Scientist: The target is the Petrotoga dinitrogenase iron-molybdenum cofactor biosynthesis domain-containing protein.

Target sequence: MKIALGIKGSSVNNTHFGMSEKYRIYELENGMLNFIEERINDNFTQHKHSEVEDIMEILSDCNVWVAKSKGKKSKEVIMKSGYTPLIINSDSIQEAEKKIVKALDHR

Starting antibody Fv, with heavy (HC) and light (LC) chains each numbered sequentially: VH: EVQLVESGGGLVQPGGSLRLSCAASGFIFSIFNMNWVRQAPGKGLEWVGQIEDVLNDYTTHYAESVKGRFTISRDDSKNSLYLQMNSLKTEDTAVYYCARPIDQSSYLIAYWGQGTTVTVSS VL: DIVMTQTPLSLSVTPGQPASISCKSSQSLVDSDGDNDFNWVLQKPGQSPQRLIYEASNRDSGVPDRFSGSGSGTDFTLKISRVEAEDVGVYYCMQGYSLPTFGQGTKLEIK

Predicted starting complex, target first:
Amino acid sequence: MKIALGIKGSSVNNTHFGMSEKYRIYELENGMLNFIEERINDNFTQHKHSEVEDIMEILSDCNVWVAKSKGKKSKEVIMKSGYTPLIINSDSIQEAEKKIVKALDHR
Amino acid sequence: EVQLVESGGGLVQPGGSLRLSCAASGFIFSIFNMNWVRQAPGKGLEWVGQIEDVLNDYTTHYAESVKGRFTISRDDSKNSLYLQMNSLKTEDTAVYYCARPIDQSSYLIAYWGQGTTVTVSS
Amino acid sequence: DIVMTQTPLSLSVTPGQPASISCKSSQSLVDSDGDNDFNWVLQKPGQSPQRLIYEASNRDSGVPDRFSGSGSGTDFTLKISRVEAEDVGVYYCMQGYSLPTFGQGTKLEIK
Repeated sequence: MKIALGIKGSSVNNTHFGMSEKYRIYELENGMLNFIEERINDNFTQHKHSEVEDIMEILSDCNVWVAKSKGKKSKEVIMKSGYTPLIINSDSIQEAEKKIVKALDHR
Repeated sequence: EVQLVESGGGLVQPGGSLRLSCAASGFIFSIFNMNWVRQAPGKGLEWVGQIEDVLNDYTTHYAESVKGRFTISRDDSKNSLYLQMNSLKTEDTAVYYCARPIDQSSYLIAYWGQGTTVTVSS
Repeated sequence: DIVMTQTPLSLSVTPGQPASISCKSSQSLVDSDGDNDFNWVLQKPGQSPQRLIYEASNRDSGVPDRFSGSGSGTDFTLKISRVEAEDVGVYYCMQGYSLPTFGQGTKLEIK
């Protein structure tokens, strides 16, 4: 299971998922959340969020898309496209990683 | 594809007990609050209760009509939702639906199972 | 609890004619993001309920464009521009601003 965590600045993205500057990519195996890589959101601008289709070009292999907020209208589009939005209430990347494991690890 | 399949319905006497199950597939079960909704014969939809996801400590909520008699539980390792019904009354006769919202932050129900019928009768 | 009140409770329509169903909530359903936490649900005879309109105005996948939802806050309307025989069933409004509650249902029949 691959997980993408939306990042803005030095913390978890707290706005629309399409306003992420980059994504931290993880793989969850046997209760362990392994960092794989960072992916830059080439479609990012300070004034405009990316559309779900644009994010799919970056994150098509990621089952779960994590942010503090995913934007209201995109949640249906994300779900219909076969991806799972996961909303976590944390600004800290380290705290978010712990919550991802707690939410998704059901060995 | 999201699937919710209820089971465990049947005929039971007043004062009896029954346990319903809902098998979930096609989504990551652990991150969704899950709901039971019922429909008495010829009546409208009535929300029965909810169990929240693991990040909200599996907190449960119940309609007043069932509080103290019904217990909702889940097993995320089995992708399963349960409804334990005790001290059953004839007014608990209904089709019981398993229901899921769109995401973890929403109470708007997006997906419904096929239902399982509970009949409470002497 | 948020009370959802539907009118009418029964509707008999000649095929090809329009239909309109109203739902009023006891409080505003606009959430902190500005969305209406309100759905229309259809239960066709012998079937389980199915989502028809989400967040007041968005048609679910596969719902014909003769169905439209409108309204915001406390007052919501479902319209069918041209009723067809397959539209028979019971229409429920529901809220998800808090723990879910449903309107009483509106039974749509063909004259």

Colleague: All structures and binding effects here are computed predictions, not measurements.

Scientist: The first candidate is HC S30L with LC E55Q. HC Ser30 hydrogen-bonds to target His106 and the Ala103 backbone, while LC Glu55 grazes target Lys72. I only have budget for improved binding. Does this qualify?

Colleague: It doesn't; predicted binding falls sharply, so the start remains the baseline. No reliable pose emerges, which leaves no new contacts to explain the loss.

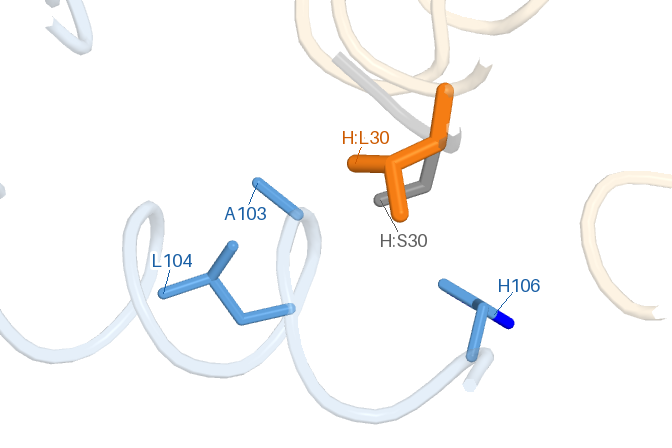
HC S30L near target Ala103, Leu104 and His106, with the old side chain gray, the new one orange and target residues blue. Throughout, dashed lines are the polar contacts of just the one model drawn; the text counts only contacts that most of the models share.

Scientist: HC Ile31 rests against target Leu86 and Ala103, and LC Asn58 has no lasting contact. Could HC I31V with LC N58D weaken the interaction?

Colleague: Unlikely; it is predicted to strengthen it, and both replacements enter the baseline. The smaller HC Val31 keeps target Leu86, while LC Asp58 just reaches target Lys73. An acid near that lysine may help, though neither replacement is tested alone.

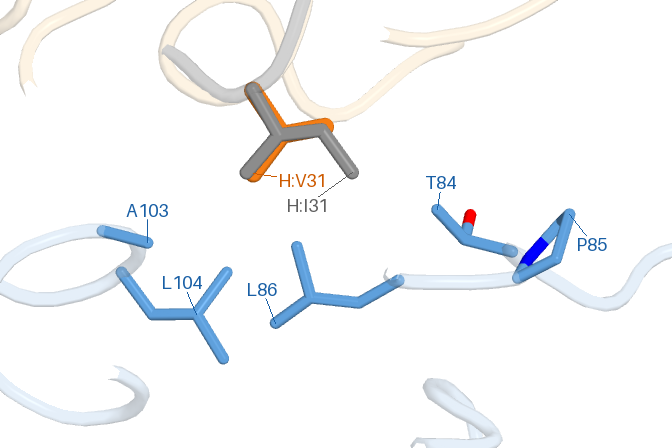
HC I31V near target Leu86 and Ala103.

Scientist: In CDR-H3, HC Asp103 forms a salt bridge with target Lys75, and HC Gln104 lies against target Ile87, hydrogen-bonding to its backbone. Does HC D103Y/Q104W represent an improvement?

Colleague: No, a predicted regression, and the baseline stands. HC Tyr103 only brushes target Met79 and Pro85, while HC Trp104 meets target Ile87 without the hydrogen bond. The aromatic rings seem to add too little packing to repay the lost polar contacts.

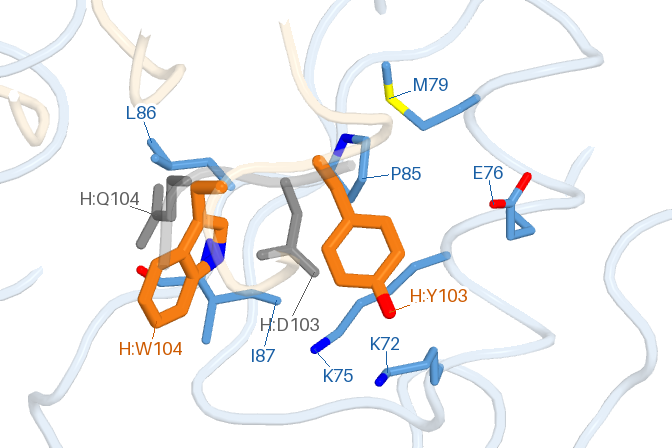
HC D103Y/Q104W near target Lys75, Met79, Pro85 and Ile87.

Scientist: HC Ser30 bonds to the backbone of target Ala103, and HC Asp57 skims target Lys102. Does HC S30M/D57V make the association less stable?

Colleague: Yes, much less stable in the model, so neither is kept. HC Met30 lies against target Ala103, Leu104 and His106, but HC Val57 has no steady partner and framework HC Asp76 loses target His106. Nonpolar bulk may be a poor substitute for the serine's hydrogen bond.

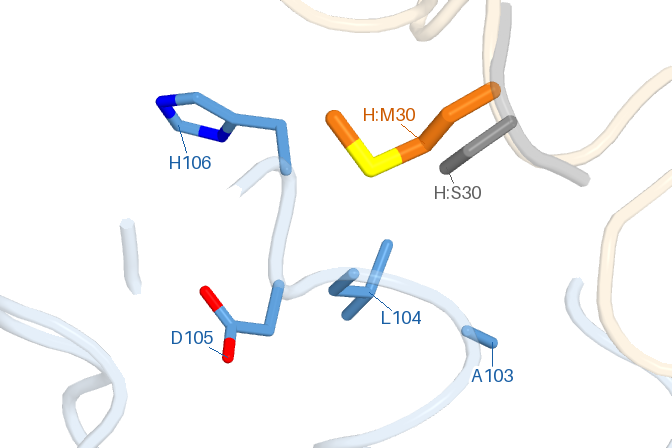
HC S30M near target Ala103, Leu104 and His106.

Scientist: In CDR-H2, HC Val54 touches target Lys102, and HC Leu55 spans Lys99, Lys102 and Ala103 on that target helix. Does HC V54Q/L55A weaken binding?

Colleague: Yes, predicted binding is far weaker, and the baseline stays. The complex cannot be modelled with confidence, so lost hydrophobic cover over the helix is only a possible reason.

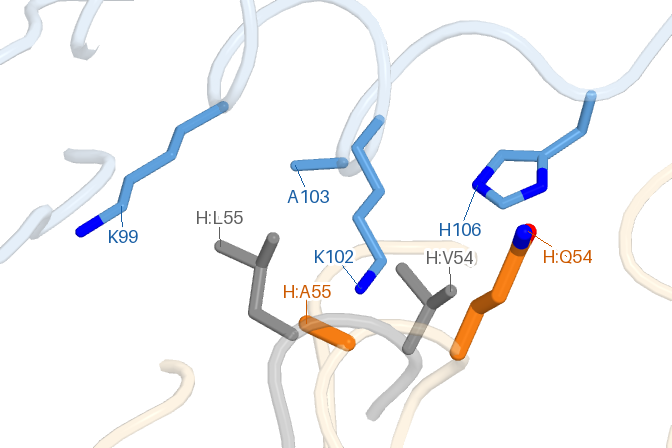
HC V54Q/L55A near target Lys99, Lys102 and Ala103.

Scientist: HC Ile102 sits against target Glu76, and HC Asp103 pairs with target Lys75. Would HC I102S/D103P help or hurt?

Colleague: Help, by the prediction, and both join the baseline. HC Ser102 hydrogen-bonds to target Glu76, and HC Pro103 nestles against target Lys72 and Lys75. HC Gln104 moves its hydrogen bond from the backbone of target Ile87 to that of Pro85. A hydroxyl plausibly suits the glutamate better than a hydrocarbon does, and proline may stiffen the loop, together outweighing the lost salt bridge.

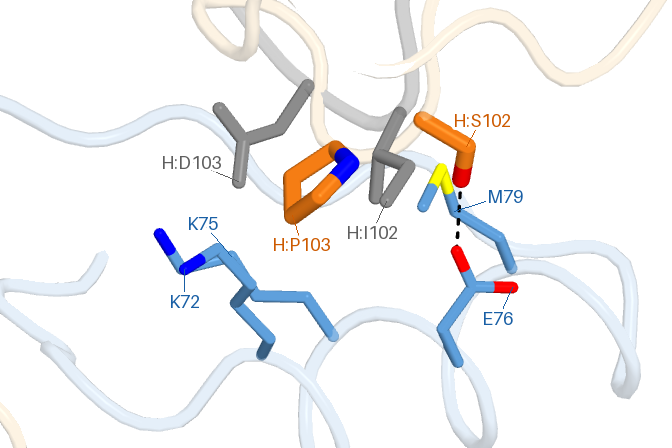
HC I102S/D103P near target Lys72, Lys75 and Glu76.

Scientist: HC Ile28 contacts target Thr84, while HC Ser30 bonds to target His106 and the Ala103 backbone. If I can only pay for stronger binders, does HC I28T/S30W qualify?

Colleague: It doesn't; expected binding drops steeply, and the pair is set aside. There is no trustworthy pose to inspect, though tryptophan may be too large for a spot so close to the target backbone.

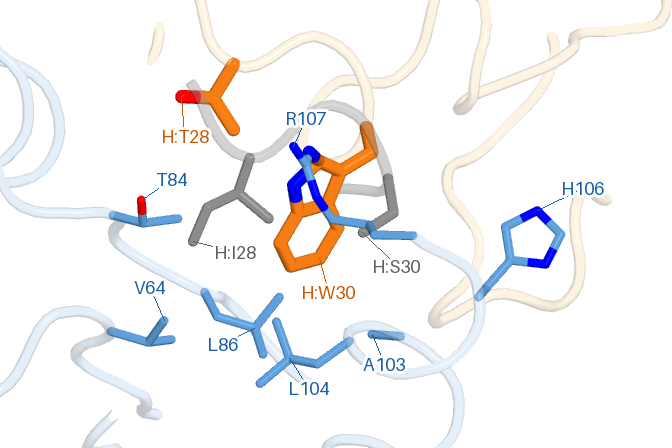
HC I28T/S30W near target Thr84, Ala103 and His106.

Scientist: HC Phe32 leans on target Met79, and LC Asp31 makes a salt bridge with target Lys72. Could HC F32W with LC D31Y weaken the interaction?

Colleague: Yes, it is predicted to, so the baseline holds. HC Trp32 still meets target Met79, but LC Tyr31 finds no stable contact. Removing the charge partner of target Lys72 is a plausible cost, although the larger heavy-chain ring could also contribute.

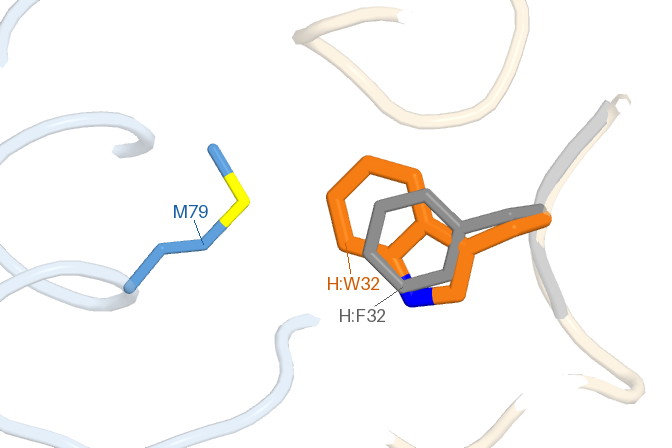
HC F32W near target Met79.

Scientist: HC Val54 rests on target Lys102, and LC Asp35 lightly touches target Lys72. Is HC V54Q with LC D35Q an improvement?

Colleague: No, a large predicted regression, and it is dropped. HC Gln54 keeps target Lys102 and even bonds to its backbone, but LC Gln35 has no steady contact and HC Gln104 loses target Pro85. The new bond apparently cannot offset those losses and the missing negative charge.

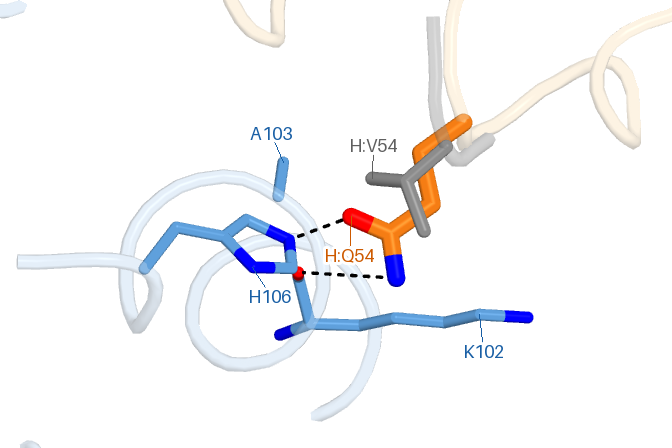
HC V54Q near target Lys102, Ala103 and His106.

Scientist: HC Ile28 lies against target Thr84, and LC Ser61 grazes target Lys80. Does HC I28N with LC S61T destabilize the association?

Colleague: Yes, the modelled association is less stable, so the baseline is unchanged. HC Asn28 bonds to the backbone of target Ala103, and LC Thr61 holds no contact. The pose shifts, separating HC Phe32 from target Met79 and HC Leu55 from target Lys102, and breaking the bond from HC Ser102 to target Glu76. Those losses probably outweigh the gains around target Ala103.

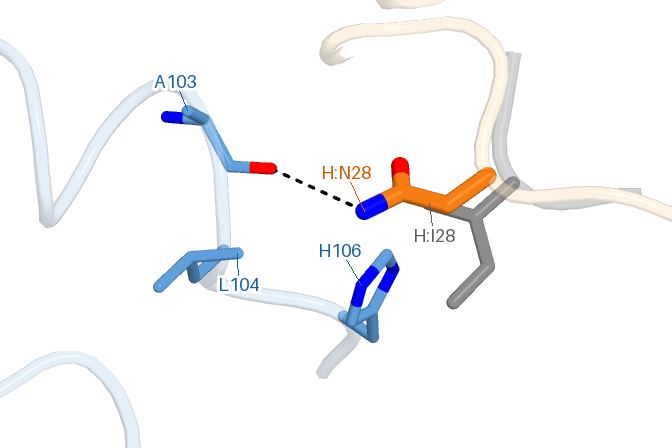
HC I28N near target Ala103, Leu104 and His106, with the old binder laid onto the new pose.

Scientist: HC Gln104 bonds to the backbone of target Pro85, and LC Asp58 now forms a salt bridge with target Lys73. Does HC Q104S with LC D58N weaken binding?

Colleague: Yes, computed binding weakens, and neither replacement stays. HC Ser104 only skims target Met79 and Pro85, and LC Asn58 loses the bridge. Serine seems too short to reach the strand well, and a neutral amide cannot supply the acid's charge.

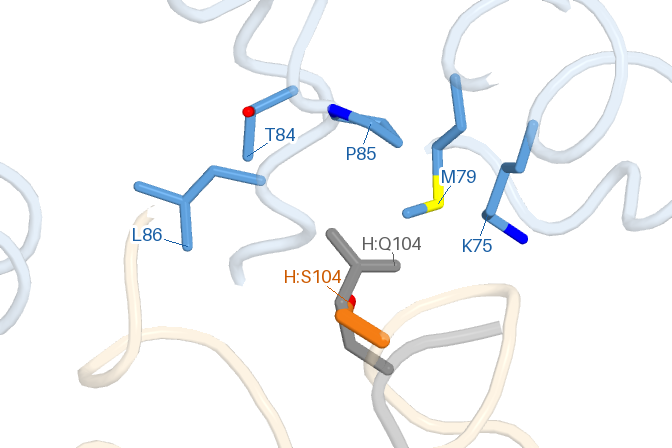
HC Q104S near target Met79 and Pro85.

Scientist: Neither HC Pro101 nor HC Ser105 touches the target consistently. Would HC P101A/S105G help or hurt?

Colleague: It is predicted to help, and this becomes the baseline. HC Ala101 makes no steady contact either, but the HC Gly105 backbone hydrogen-bonds to target Lys72. HC Pro103 trades target Lys72 for Met79 and Pro85, and HC Gln104 moves from target Pro85 to Ile87. More backbone freedom on either side may let the loop settle better.

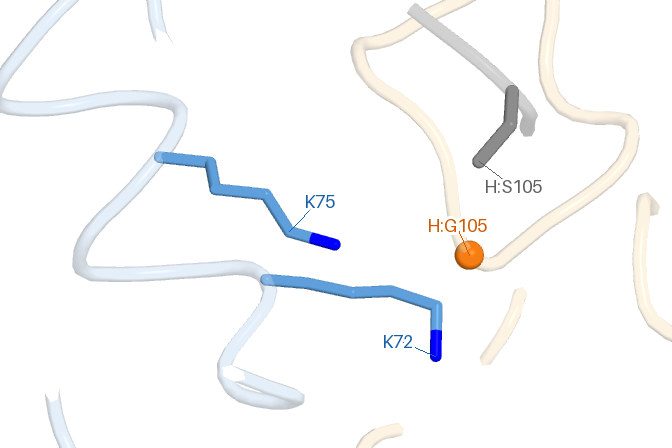
HC S105G near target Lys72 and Lys75, with the old binder laid onto the new pose.

Scientist: HC Val54 contacts target Lys102, and LC Glu55 lies against target Lys72. Does HC V54F with LC E55W earn a place in a budget reserved for better binding?

Colleague: It doesn't; predicted binding goes far down, and the baseline remains. HC Phe54 keeps target Lys102 and LC Trp55 covers target Lys72 and Lys73, but HC Leu55 loses target Lys102. The phenyl ring may crowd its neighbor, while tryptophan removes an acid from a positively charged patch.

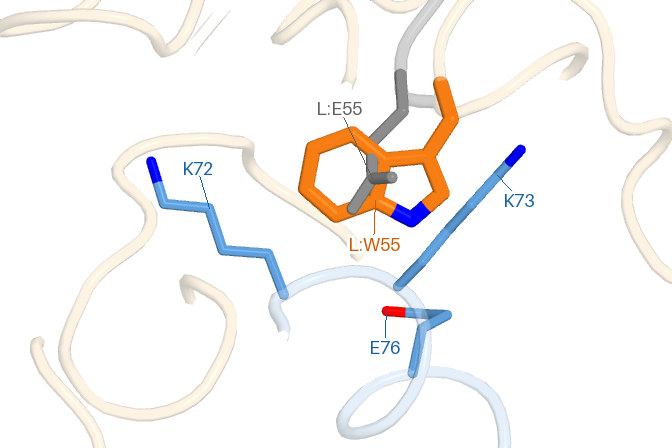
LC E55W near target Lys72, Lys73 and Glu76.

Scientist: HC Leu55 covers target Lys99, Lys102 and Ala103, and HC Pro103 meets target Lys75, Met79 and Pro85. Could HC L55Y/P103W weaken the interaction?

Colleague: Yes, that is the prediction, so it is not adopted. HC Tyr55 contacts target Ile88 and Lys99, bonding to the latter's backbone, and HC Trp103 lies on target Lys75, Glu76 and Met79. The binder shifts, perhaps to accommodate the larger rings. HC Phe32 loses target Met79, and LC Arg51 loses its salt bridge to target Glu76.

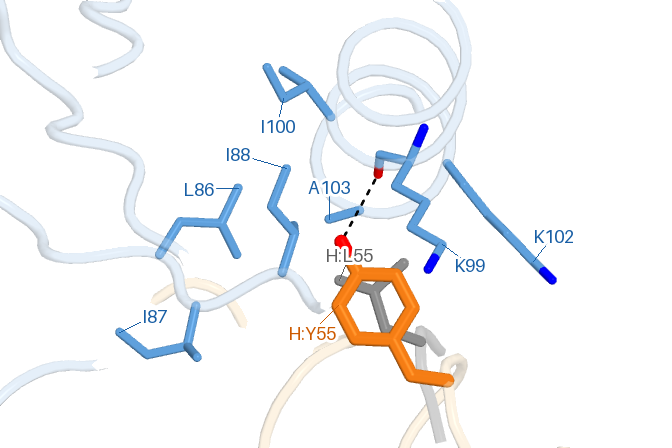
HC L55Y near target Ile88, Lys99, Lys102 and Ala103.

Scientist: HC Ser30 bonds to the target Ala103 backbone and touches target His106, while LC Asp35 rests against target Lys72. Does HC S30V with LC D35Q improve binding?

Colleague: No, the model shows a large regression, and the baseline stands. HC Val30 touches target Leu104 and His106 but lacks the hydrogen bond, and LC Gln35 contacts target Lys73 instead. Losing the hydroxyl and losing the charge could both matter.

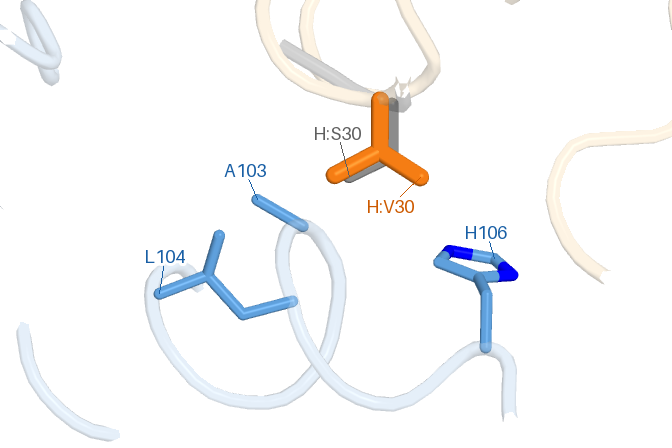
HC S30V near target Ala103, Leu104 and His106.

Scientist: HC Pro103 sits against target Lys75, Met79 and Pro85. HC Gln104 touches target Ile87 and bonds through its own backbone to target Lys75. Does HC P103W/Q104M make the association less stable?

Colleague: Yes, predicted stability falls, so neither is kept. HC Trp103 contacts target Lys75 and Glu76, and HC Met104 contacts target Leu86 and Ile87. However, LC Asp31 and Asp37 both lose their salt bridges to target Lys72, suggesting that bulk in CDR-H3 disturbs the light chain's fit.

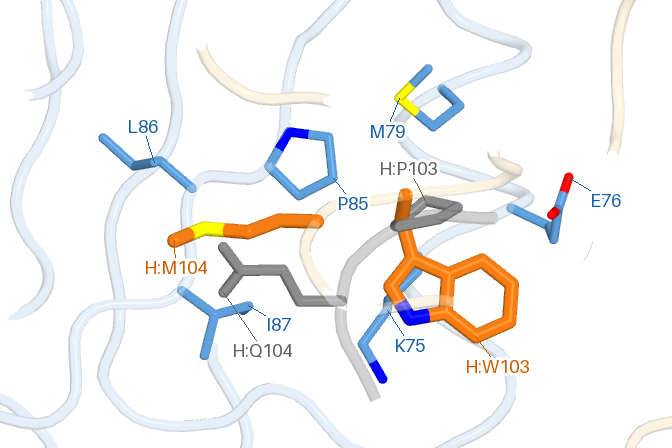
HC P103W/Q104M near target Lys75, Glu76, Leu86 and Ile87.

Scientist: Which candidate ranks best overall?

Colleague: The one carrying HC I31V/P101A/I102S/D103P/S105G and LC N58D. Its predicted binding is far better than the start's, and its interface is modelled with confidence.

Its sequence: VH: EVQLVESGGGLVQPGGSLRLSCAASGFIFSVFNMNWVRQAPGKGLEWVGQIEDVLNDYTTHYAESVKGRFTISRDDSKNSLYLQMNSLKTEDTAVYYCARASPQGSYLIAYWGQGTTVTVSS VL: DIVMTQTPLSLSVTPGQPASISCKSSQSLVDSDGDNDFNWVLQKPGQSPQRLIYEASDRDSGVPDRFSGSGSGTDFTLKISRVEAEDVGVYYCMQGYSLPTFGQGTKLEIK

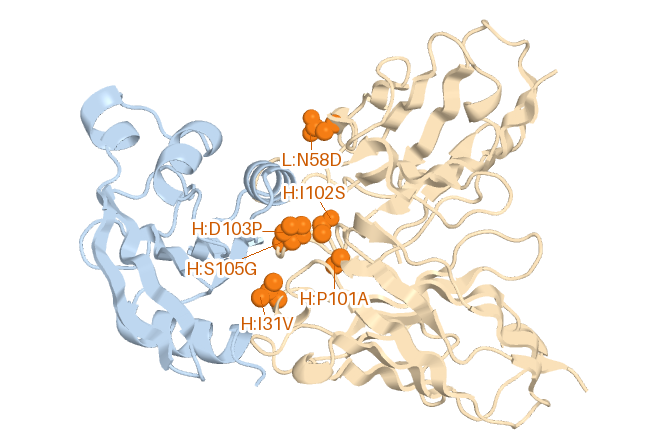
The whole final complex, with the target pale blue, the binder pale orange and side chains that differ from the start as orange spheres.

Scientist: So what does this target want from a binder?

Colleague: The replacements all come in pairs, so single-position preferences are inferences. Along the target helix around Lys102 and Ala103, the predictions favor a small hydrogen-bond donor at HC Ser30 and aliphatic side chains at HC Val54 and Leu55. Every candidate replacing HC Ser30 or Val54 fares far worse. Hydrophobic HC Ile28, Val31 and Phe32 cover target Thr84, Leu86 and Met79, respectively.

In CDR-H3, they favor compact residues at HC Ala101, Ser102, Pro103 and Gly105, with HC Gln104 retained. This lets the loop's backbone hydrogen-bond to target Lys72 and Lys75. The light chain supplies charge: LC Asp31, Asp33, Asp35, Asp37, Glu55 and Asp58 face target Lys70, Lys72 and Lys73, while LC Arg51 pairs with target Glu76.

The predictions argue against stripping acids from around those lysines, placing large aromatics at HC positions 30, 54, 55, 103 or 104, and gaining one hydrogen bond at the expense of the surrounding fit.